# Shaping a minibinder against flavodoxin

Target, a flavodoxin from Deinococci: MTSSKRPPAAPFKAIVVYATMFGATEVVAESVAHALAAELGVDVACRDAGWLDLAELPSFDLIVIGSSTWNIGQLPTDWELRLDEVGALDLRGRFVALFGTGDRRGYPDTYLDALDTIARALAPTGCTLIGEWSTAGYVFTDSLALRGDNFVGLGLDEDNDPELTAPRVKLWCAQLAGELRAAGALPAEPVLDRAV

Starting minibinder, 86 residues: RPYPFTRDLYKVRRRLQNDQSYFGGGGDDDGYYDDYADDEDDLERLKEDIRDVIENNPNLSDDRRRRYLRNLEEIYERQRELIREQ

Modelled complex:
């Protein structure tokens, strides 16, 4: 009766990997890892891109990549130096989700642009990108991270809307868990009283 | 009018100082126009103020301190290049 074809033989593994110029995205990344661990029921690693062997990433089922956008649409230095390594990875069968911080008032024309740069670097890897986030309720002028009415990932603003980060992270991590279940990457919720 | 790059350095200084305005005052004319570097000398002074904050922050590990100093120099160099291109 029971089939092993749905779940992987090993436990589901997830990682949050981030780069930041001065720490703001690190705090957010830890919040994301914590909320995601609660949603998935597994430990979630949270690692700084500057100190991680990026060749480890293909061993994870879900890879959450966090980045600030600074200046006029720029990546933080550690992603600028290392995205070619990411693009060289084989991530077929793996899910990737993006989140980012940006200053929508100070840099309204390039809000979250780093997420587009990262998404384009991921294209040759064969990953499945999940976690698009609605632009509803955001005020900005332009972003390369736009995918129709969504951003390519979760958008945050620690400079102008820090109080919105926790509720957005919570809802986004619940959305990721739902997307993973819909894709067959997580087991369905067990049915109570079932003899298995 | 304001150089957009000093906005990032200004925010870095405030975040790293933790507990007061980065200029030490709450006056109505001291923050807005004085928060941005107008030339290379102003930019370098702002960089050195931030370097002092990073170097003296007891909550940074040695690895974090080294990383932040590298990143500070990167922002400074890019902003200096833009000033020189004017």
């Amino acid at each position: 009766m029971t089939s092993s074809k749905r779940p992987p033989a090993a436990p589901f593994k997830a990682i949050v990997v981030y780069a930041t110029m001065f720490g703001a995205t690190e705090v957010v990344a830890e919040s994301v890892a914590h909320a995601l661990a609660a949603e998935l029921g597994v430990d979630v690693a949270c690692r700084d891109a500057g100190w991680l062997d990026l060749a480890e990433l293909p061993s994870f089922d879900l890879i959450v990549i966090g980045s600030s956008t600074w200046n006029i649409g720029q990546l933080p230095t550690d992603w600028e130096l290392r995205l070619d390594e990411v693009g060289a990875l084989d991530l077929r069968g793996r899910f990737v989700a993006l989140f980012g911080t940006g200053d929508r008032r100070g840099y309204p024309d390039t809000y979250l642009d780093a997420l587009d740069t990262i998404a384009r670097a991921l294209a040759p890897t064969g990953c499945t990108l999940i976690g698009e986030w609605s632009t509803a309720g955001y005020v900005f002028t332009d972003s390369l991270a736009l995918r129709g009415d969504n951003f390519v990932g979760l958008g945050l603003d620690e400079d102008n809307d820090p109080e919105l980060t926790a509720p957005r992270v919570k809802l986004w991590c619940a959305q990721l868990a739902g997307e993973l279940r819909a894709a067959g990457a997580l087991p369905a919720e067990p049915v109570l009283d079932r003899a298995v | 009018r304001p150089y957009p790059f000093t906005r990032d350095l200004y925010k870095v200084r405030r975040r790293l100082q933790n507990d007061q305005s980065y200029f030490g005052g709450g006056g109505d004319d001291d923050g807005y126009y004085d928060d941005y570097a107008d030339d290379e000398d102003d930019l370098e002074r702002l960089k050195e103020d931030i370097r002092d904050v990073i170097e003296n922050n007891p909550n940074l590990s040695d690895d974090r301190r080294r990383r932040y100093l590298r990143n500070l120099e990167e922002i400074y160099e890019r902003q200096r290049e833009l000033i020189r291109e004017q």

The site is built mostly from loops. The target's Met21, Phe22 and Trp70 form a hydrophobic patch. On one side lie Trp51 and the acidic Glu26, Asp48 and Asp78; on another lie Tyr107, Asp103 and Asp159. The binder covers this surface with its first and third helices. All structures and binding effects here are computed predictions, and none comes from an experiment.

## Around the target's aromatic residues

Relative to the starting design, Leu72Tyr makes a poorer predicted binder. Leu72, on the binder's third helix, rests against the target's Phe22. With tyrosine the binder cannot be placed reliably, so it is only an inference that the larger, more polar ring fits badly.

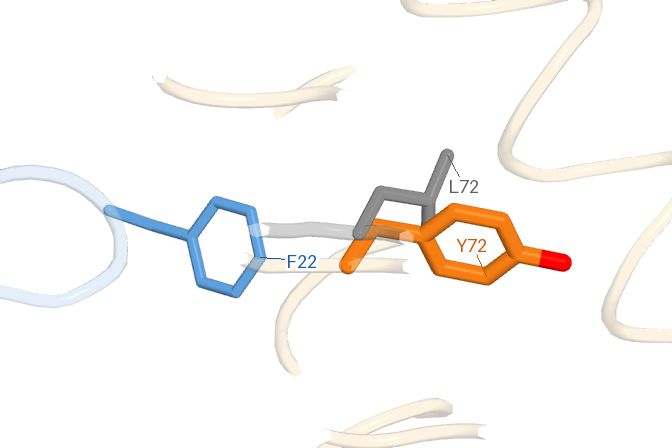
Leu72Tyr beside the target's Phe22, with the old side chain in gray, the new one in orange and the target in blue. Only one of the repeated predictions is pictured each time, with dashes for its possible hydrogen bonds; the description keeps to bonds found in a majority of the models.

The Phe5Leu variant may well bind as tightly as the starting design. On the first helix, Phe5 only grazes the target's Asn71 and Tyr107, while leucine settles against its Trp70 and Asn71. The new packing brings no clear gain, and phenylalanine stays.

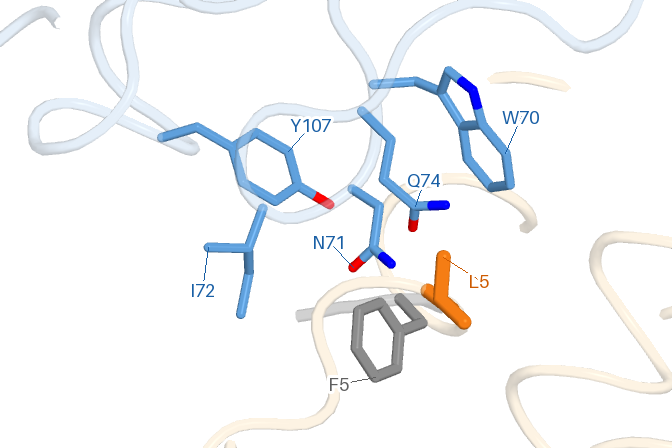
Phe5Leu among the target's Trp70, Asn71 and Tyr107.

For Tyr68Val, binding is expected to fall. The binder's Tyr68, on the third helix, lies against the target's Phe22 and hydrogen-bonds to its backbone. Valine has neither the reach nor the hydroxyl, which may be why no dependable complex emerges.

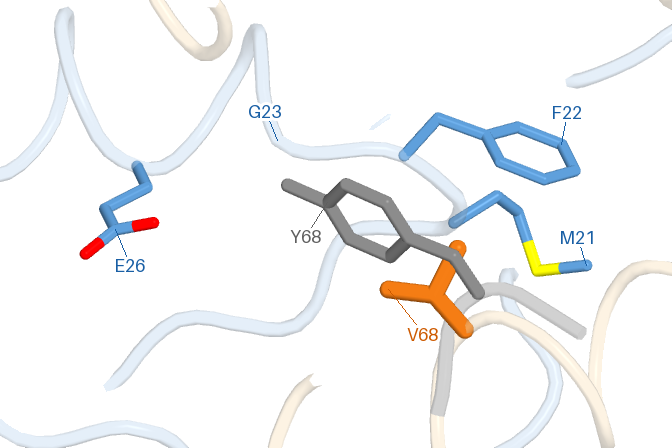
Tyr68Val near the target's Met21, Phe22, Gly23 and Glu26.

Asp8Gly/Arg67Ile gives a worse predicted binder. The binder's Asp8 hydrogen-bonds to the target's Tyr107 and Asn71 backbone, while its Arg67 forms salt bridges with the target's Asp48 and Asp78 and leans on Trp51. Neither replacement can make those polar interactions, but the variant's placement is uncertain and either mutation could be responsible.

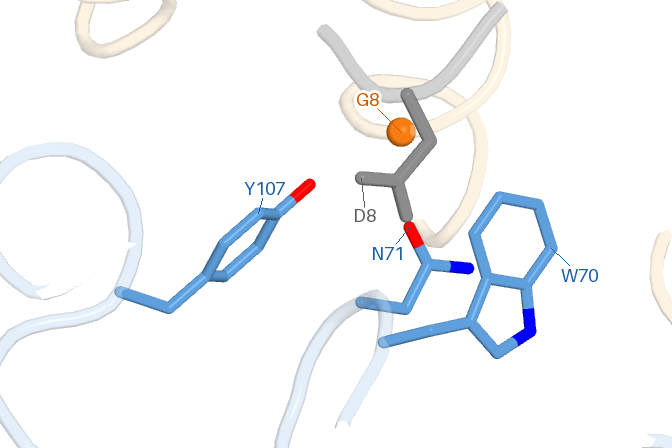
Asp8Gly with the target's Trp70, Asn71 and Tyr107.

Compared with the start, Arg64Lys/Ile75Met makes a far better predicted binder and becomes the best design so far. Both positions are on the third helix. Arg64 pairs with the target's Glu26 and Asp48, whereas lysine keeps only Glu26. Met75 meets the same target residues as isoleucine: Met21, Phe22 and Trp70. Its flexible, unbranched chain may fit that patch more closely, but the contacts do not explain so large a gain, and neither mutation is tested alone.

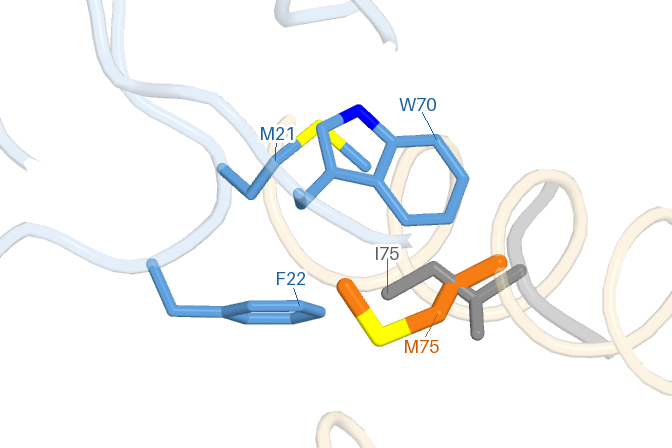
Ile75Met against the target's Met21, Phe22 and Trp70.

Built on that design, Leu72Phe/Leu82Ala may well bind far less tightly. The binder's Phe72 still touches the target's Phe22, but Ala82 gives up leucine's contact with the target's Ile72. The binder also shifts, losing some packing against the target's Thr77 and Trp70 while gaining a hydrogen bond to the Thr20 backbone. Crowding by a ring at binder position 72 would agree with the tyrosine result, though the lost leucine at 82 could matter as much.

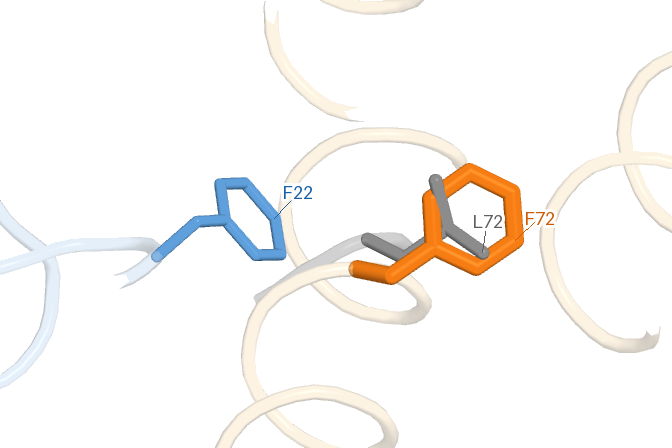
Leu72Phe next to the target's Phe22.

## The binder's loop and the acidic flanks

For Gly26Ala/Asp29Gln, binding is expected to hold, and the pair is not kept. Both positions lie in a binder loop that makes no lasting contact before or after. Elsewhere, the binder's Tyr3 reaches the target's Gly106 and its Arg7 pairs with the target's Asp103, without evident benefit.

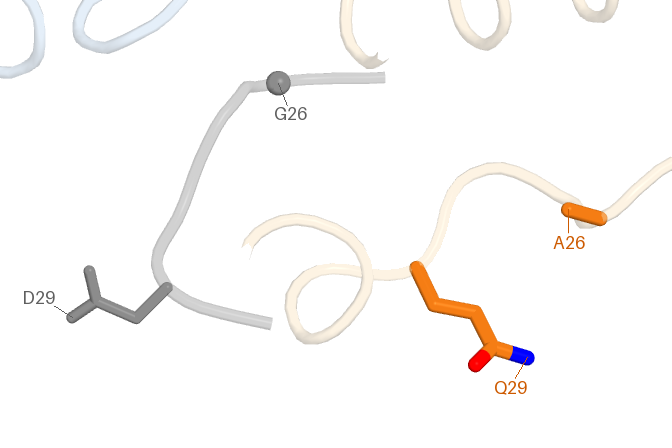
Gly26Ala/Asp29Gln, with the old binder superimposed on the new pose and no target residue near enough to draw.

Asp63Val/Arg67Phe gives a far worse predicted binder. Both original residues sit against the target's Trp51, and the variant has no trustworthy placement. As with isoleucine earlier, a hydrophobic residue at binder position 67 cannot pair with the target's Asp48 and Asp78. That suggests the positive charge matters, although both designs carry a second mutation.

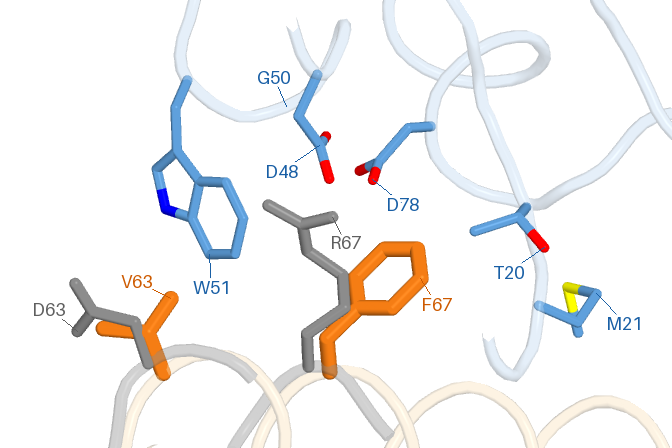
Asp63Val/Arg67Phe superimposed on the earlier pose, near the target's Asp48, Trp51 and Asp78.

Relative to the best design so far, Arg15Phe makes a better predicted binder and is carried forward. On the first helix, Arg15 forms a salt bridge with the target's Asp159; phenylalanine instead lies over the target's Gly23 and Ala24. Such small residues leave a surface that a flat ring can cover, plausibly repaying the loss of an ion pair. The binder's Pro2 and Tyr3 also gain packing on the target's Arg105 to Pro108 loop, while its Asp8 loses the hydrogen bond to the target's Asn71.

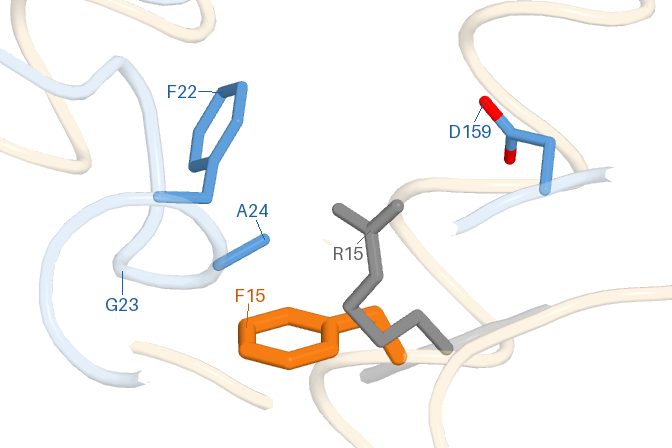
Arg15Phe with the target's Phe22, Gly23, Ala24 and Asp159.

## Along the third helix

The Tyr68Leu variant may well bind far less tightly than the best design so far. Leucine preserves contact with the target's Phe22 but cannot hydrogen-bond to its backbone, and the binder's newly gained N-terminal packing disappears. Together with valine, this suggests that hydrophobicity is insufficient here: the site seems to favor tyrosine's ring, its hydroxyl or both.

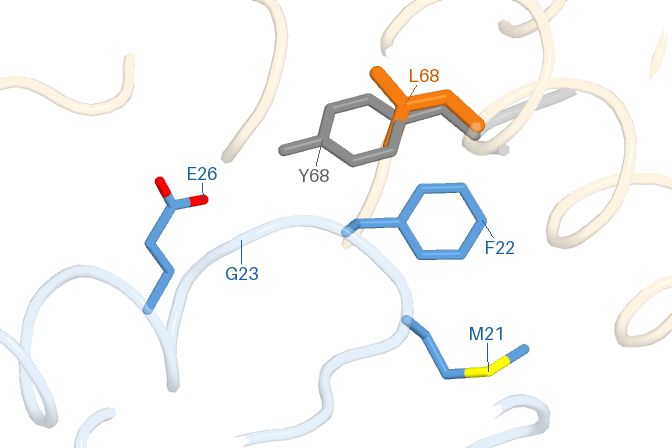
Tyr68Leu beside the target's Met21, Phe22, Gly23 and Glu26.

For Arg67Lys/Glu74Val, binding is expected to rise, and both mutations are kept. Lys67 retains the salt bridges to the target's Asp48 and Asp78, and both it and the binder's Lys64 now rest on the target's Trp51. The binder's Glu74 hydrogen-bonds to the target's Thr77 but sits close to the target's Glu80; valine only brushes Met21 and Thr77. Relief of charge repulsion and better lysine packing are both plausible causes, and this design cannot separate them.

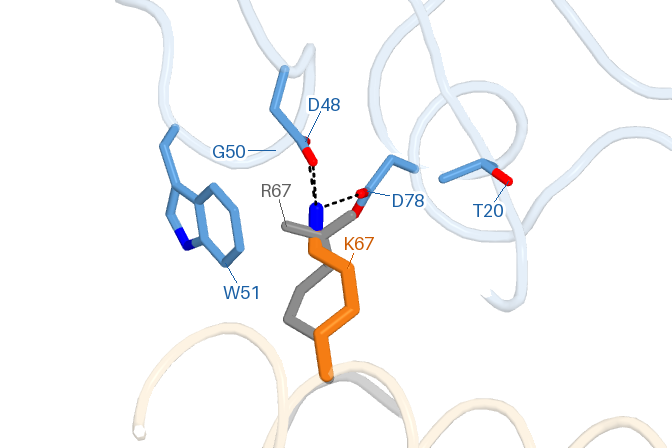
Arg67Lys among the target's Asp48, Trp51 and Asp78.

## The N-terminal region and the central patch

Val12Ala/Gln79Thr brings no real change in predicted binding and is set aside. On the first helix, alanine touches the target's Phe22 as valine does, while either residue at binder position 79 merely skims the target's Asn71. The binder's Pro2 and Tyr3 lose contacts as its Arg7 and Asp8 gain some, perhaps an even exchange.

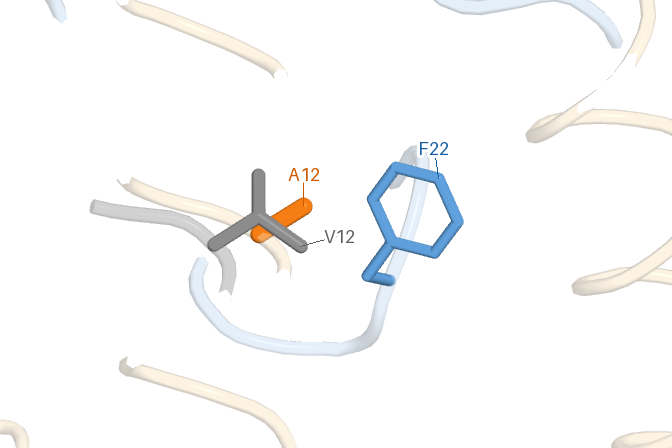
Val12Ala against the target's Phe22.

Relative to the best design so far, Val12Ala/Arg14Lys makes an equivalent predicted binder and is not adopted. Alanine again reaches the target's Phe22, with the same exchange of N-terminal contacts. Neither arginine nor lysine at binder position 14 engages the target steadily.

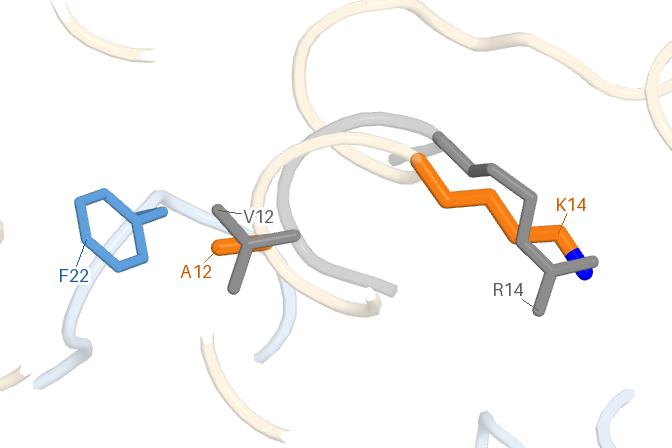
Val12Ala/Arg14Lys with the target's Phe22.

The Arg7His/Asn71Leu variant may well bind far less tightly. The binder's Arg7 pairs with the target's Asp103, and the binder's Asn71 nestles against the target's Met21 and Phe22, hydrogen-bonding to the Met21 backbone and to Thr77. Histidine is mostly neutral, and leucine's side chain cannot form hydrogen bonds. Either loss could matter, and there is no reliable complex to inspect.

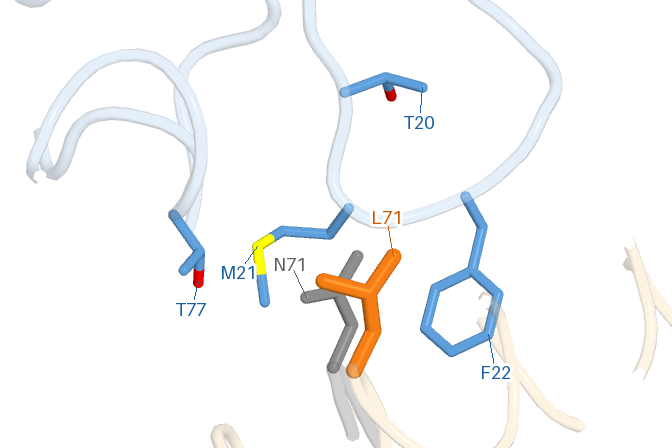
Asn71Leu near the target's Thr20, Met21, Phe22 and Thr77.

For Phe5Met, binding is expected to fall. In the best design so far, Phe5 lies against the target's Tyr107. Methionine finds no stable partner, and the binder's Pro2 and Tyr3 lose packing too. The ring may help seat the N-terminus, although leucine's tolerance in the starting design argues that aromaticity is not essential.

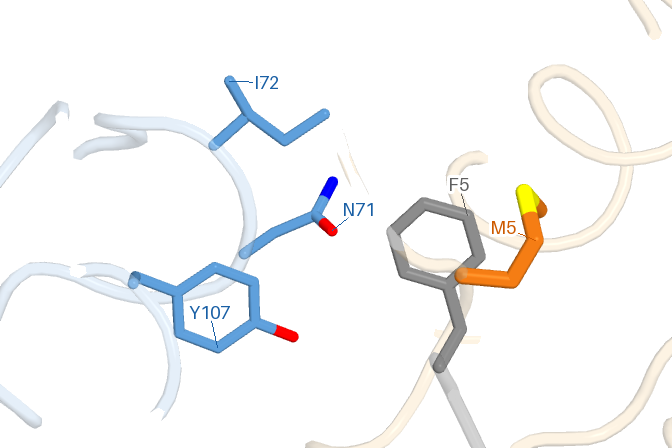
Phe5Met with the target's Asn71, Ile72 and Tyr107.

Val12Ala/Ile50Val leaves predicted binding about the same and is not kept. Alanine still meets the target's Phe22, and position 50, on the binder's second helix, has no persistent target contact with either side chain. Among other rearrangements, the binder's Phe15 gains the target's Phe22 while its Phe5 leaves the target's Tyr107.

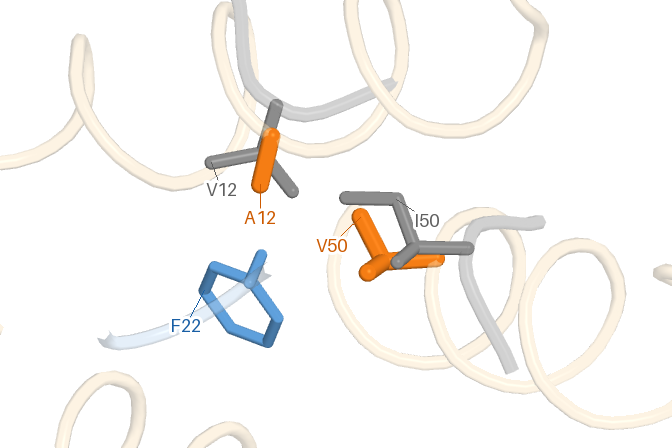
Val12Ala/Ile50Val with the target's Phe22.

Against the best design so far, Tyr3Arg/Val12Ile makes a poorer predicted binder. The binder's Tyr3 lies along the target's Arg105 and Gly106; arginine loses that hold, perhaps repelled by Arg105. Ile12 maintains contact with the target's Phe22, but the binder's Pro2 and Leu82 lose their packing. The extra bulk of isoleucine could therefore also contribute.

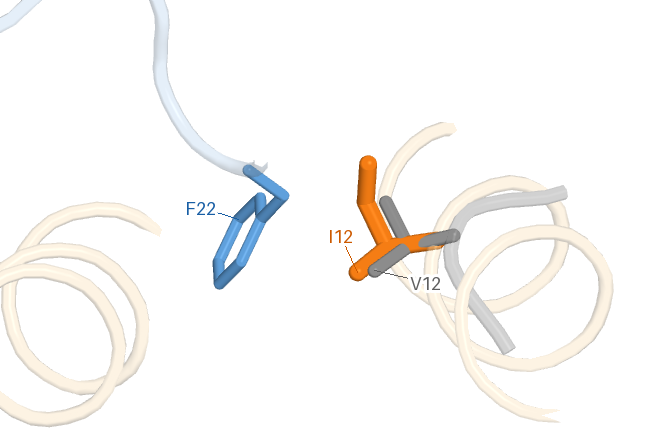
Val12Ile beside the target's Phe22.

## The interface as a whole

The best design overall carries Arg15Phe/Arg64Lys/Arg67Lys/Glu74Val/Ile75Met. It is predicted to bind far better than the start, with a confidently modelled interface.

Final sequence: RPYPFTRDLYKVRRFLQNDQSYFGGGGDDDGYYDDYADDEDDLERLKEDIRDVIENNPNLSDDKRRKYLRNLEVMYERQRELIREQ

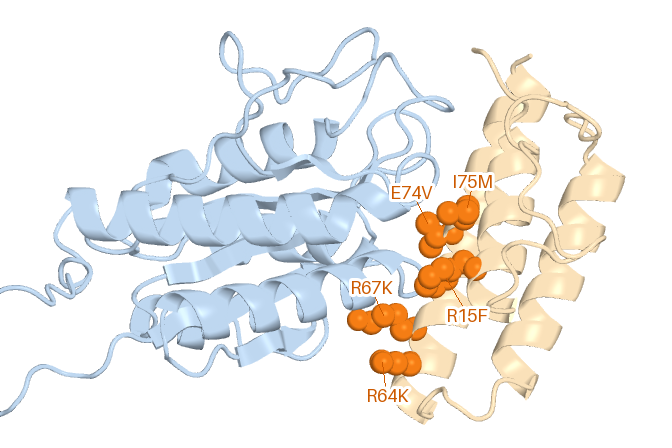
The final complex, with the target in pale blue, the binder in pale orange and the mutated side chains as orange spheres.

The predictions favor a binder that surrounds the target's Met21, Phe22 and Trp70 with hydrophobic side chains: leucine at 72, methionine at 75, and valine or alanine at 12, with phenylalanine at 15 covering the adjoining Gly23 and Ala24. Within this patch, the binder's Tyr68 and Asn71 supply hydrogen bonds to the target backbone.

Around it, they favor positive charge at binder positions 7, 11, 64, 67 and 78, facing the target's acids, and possibly a neutral residue at 74. The binder's Pro2, Tyr3, Phe5 and Asp8 hold the target's Tyr107 loop, and its Leu82 covers the target's Ile72.

The clearest changes to avoid are aliphatic replacements for the binder's Tyr68, tyrosine at 72 and methionine at 5. Paired mutations also caution against phenylalanine at 72, hydrophobic residues at 67 or 71, and arginine at 3. The substitutions tried away from the interface offer no predicted gain.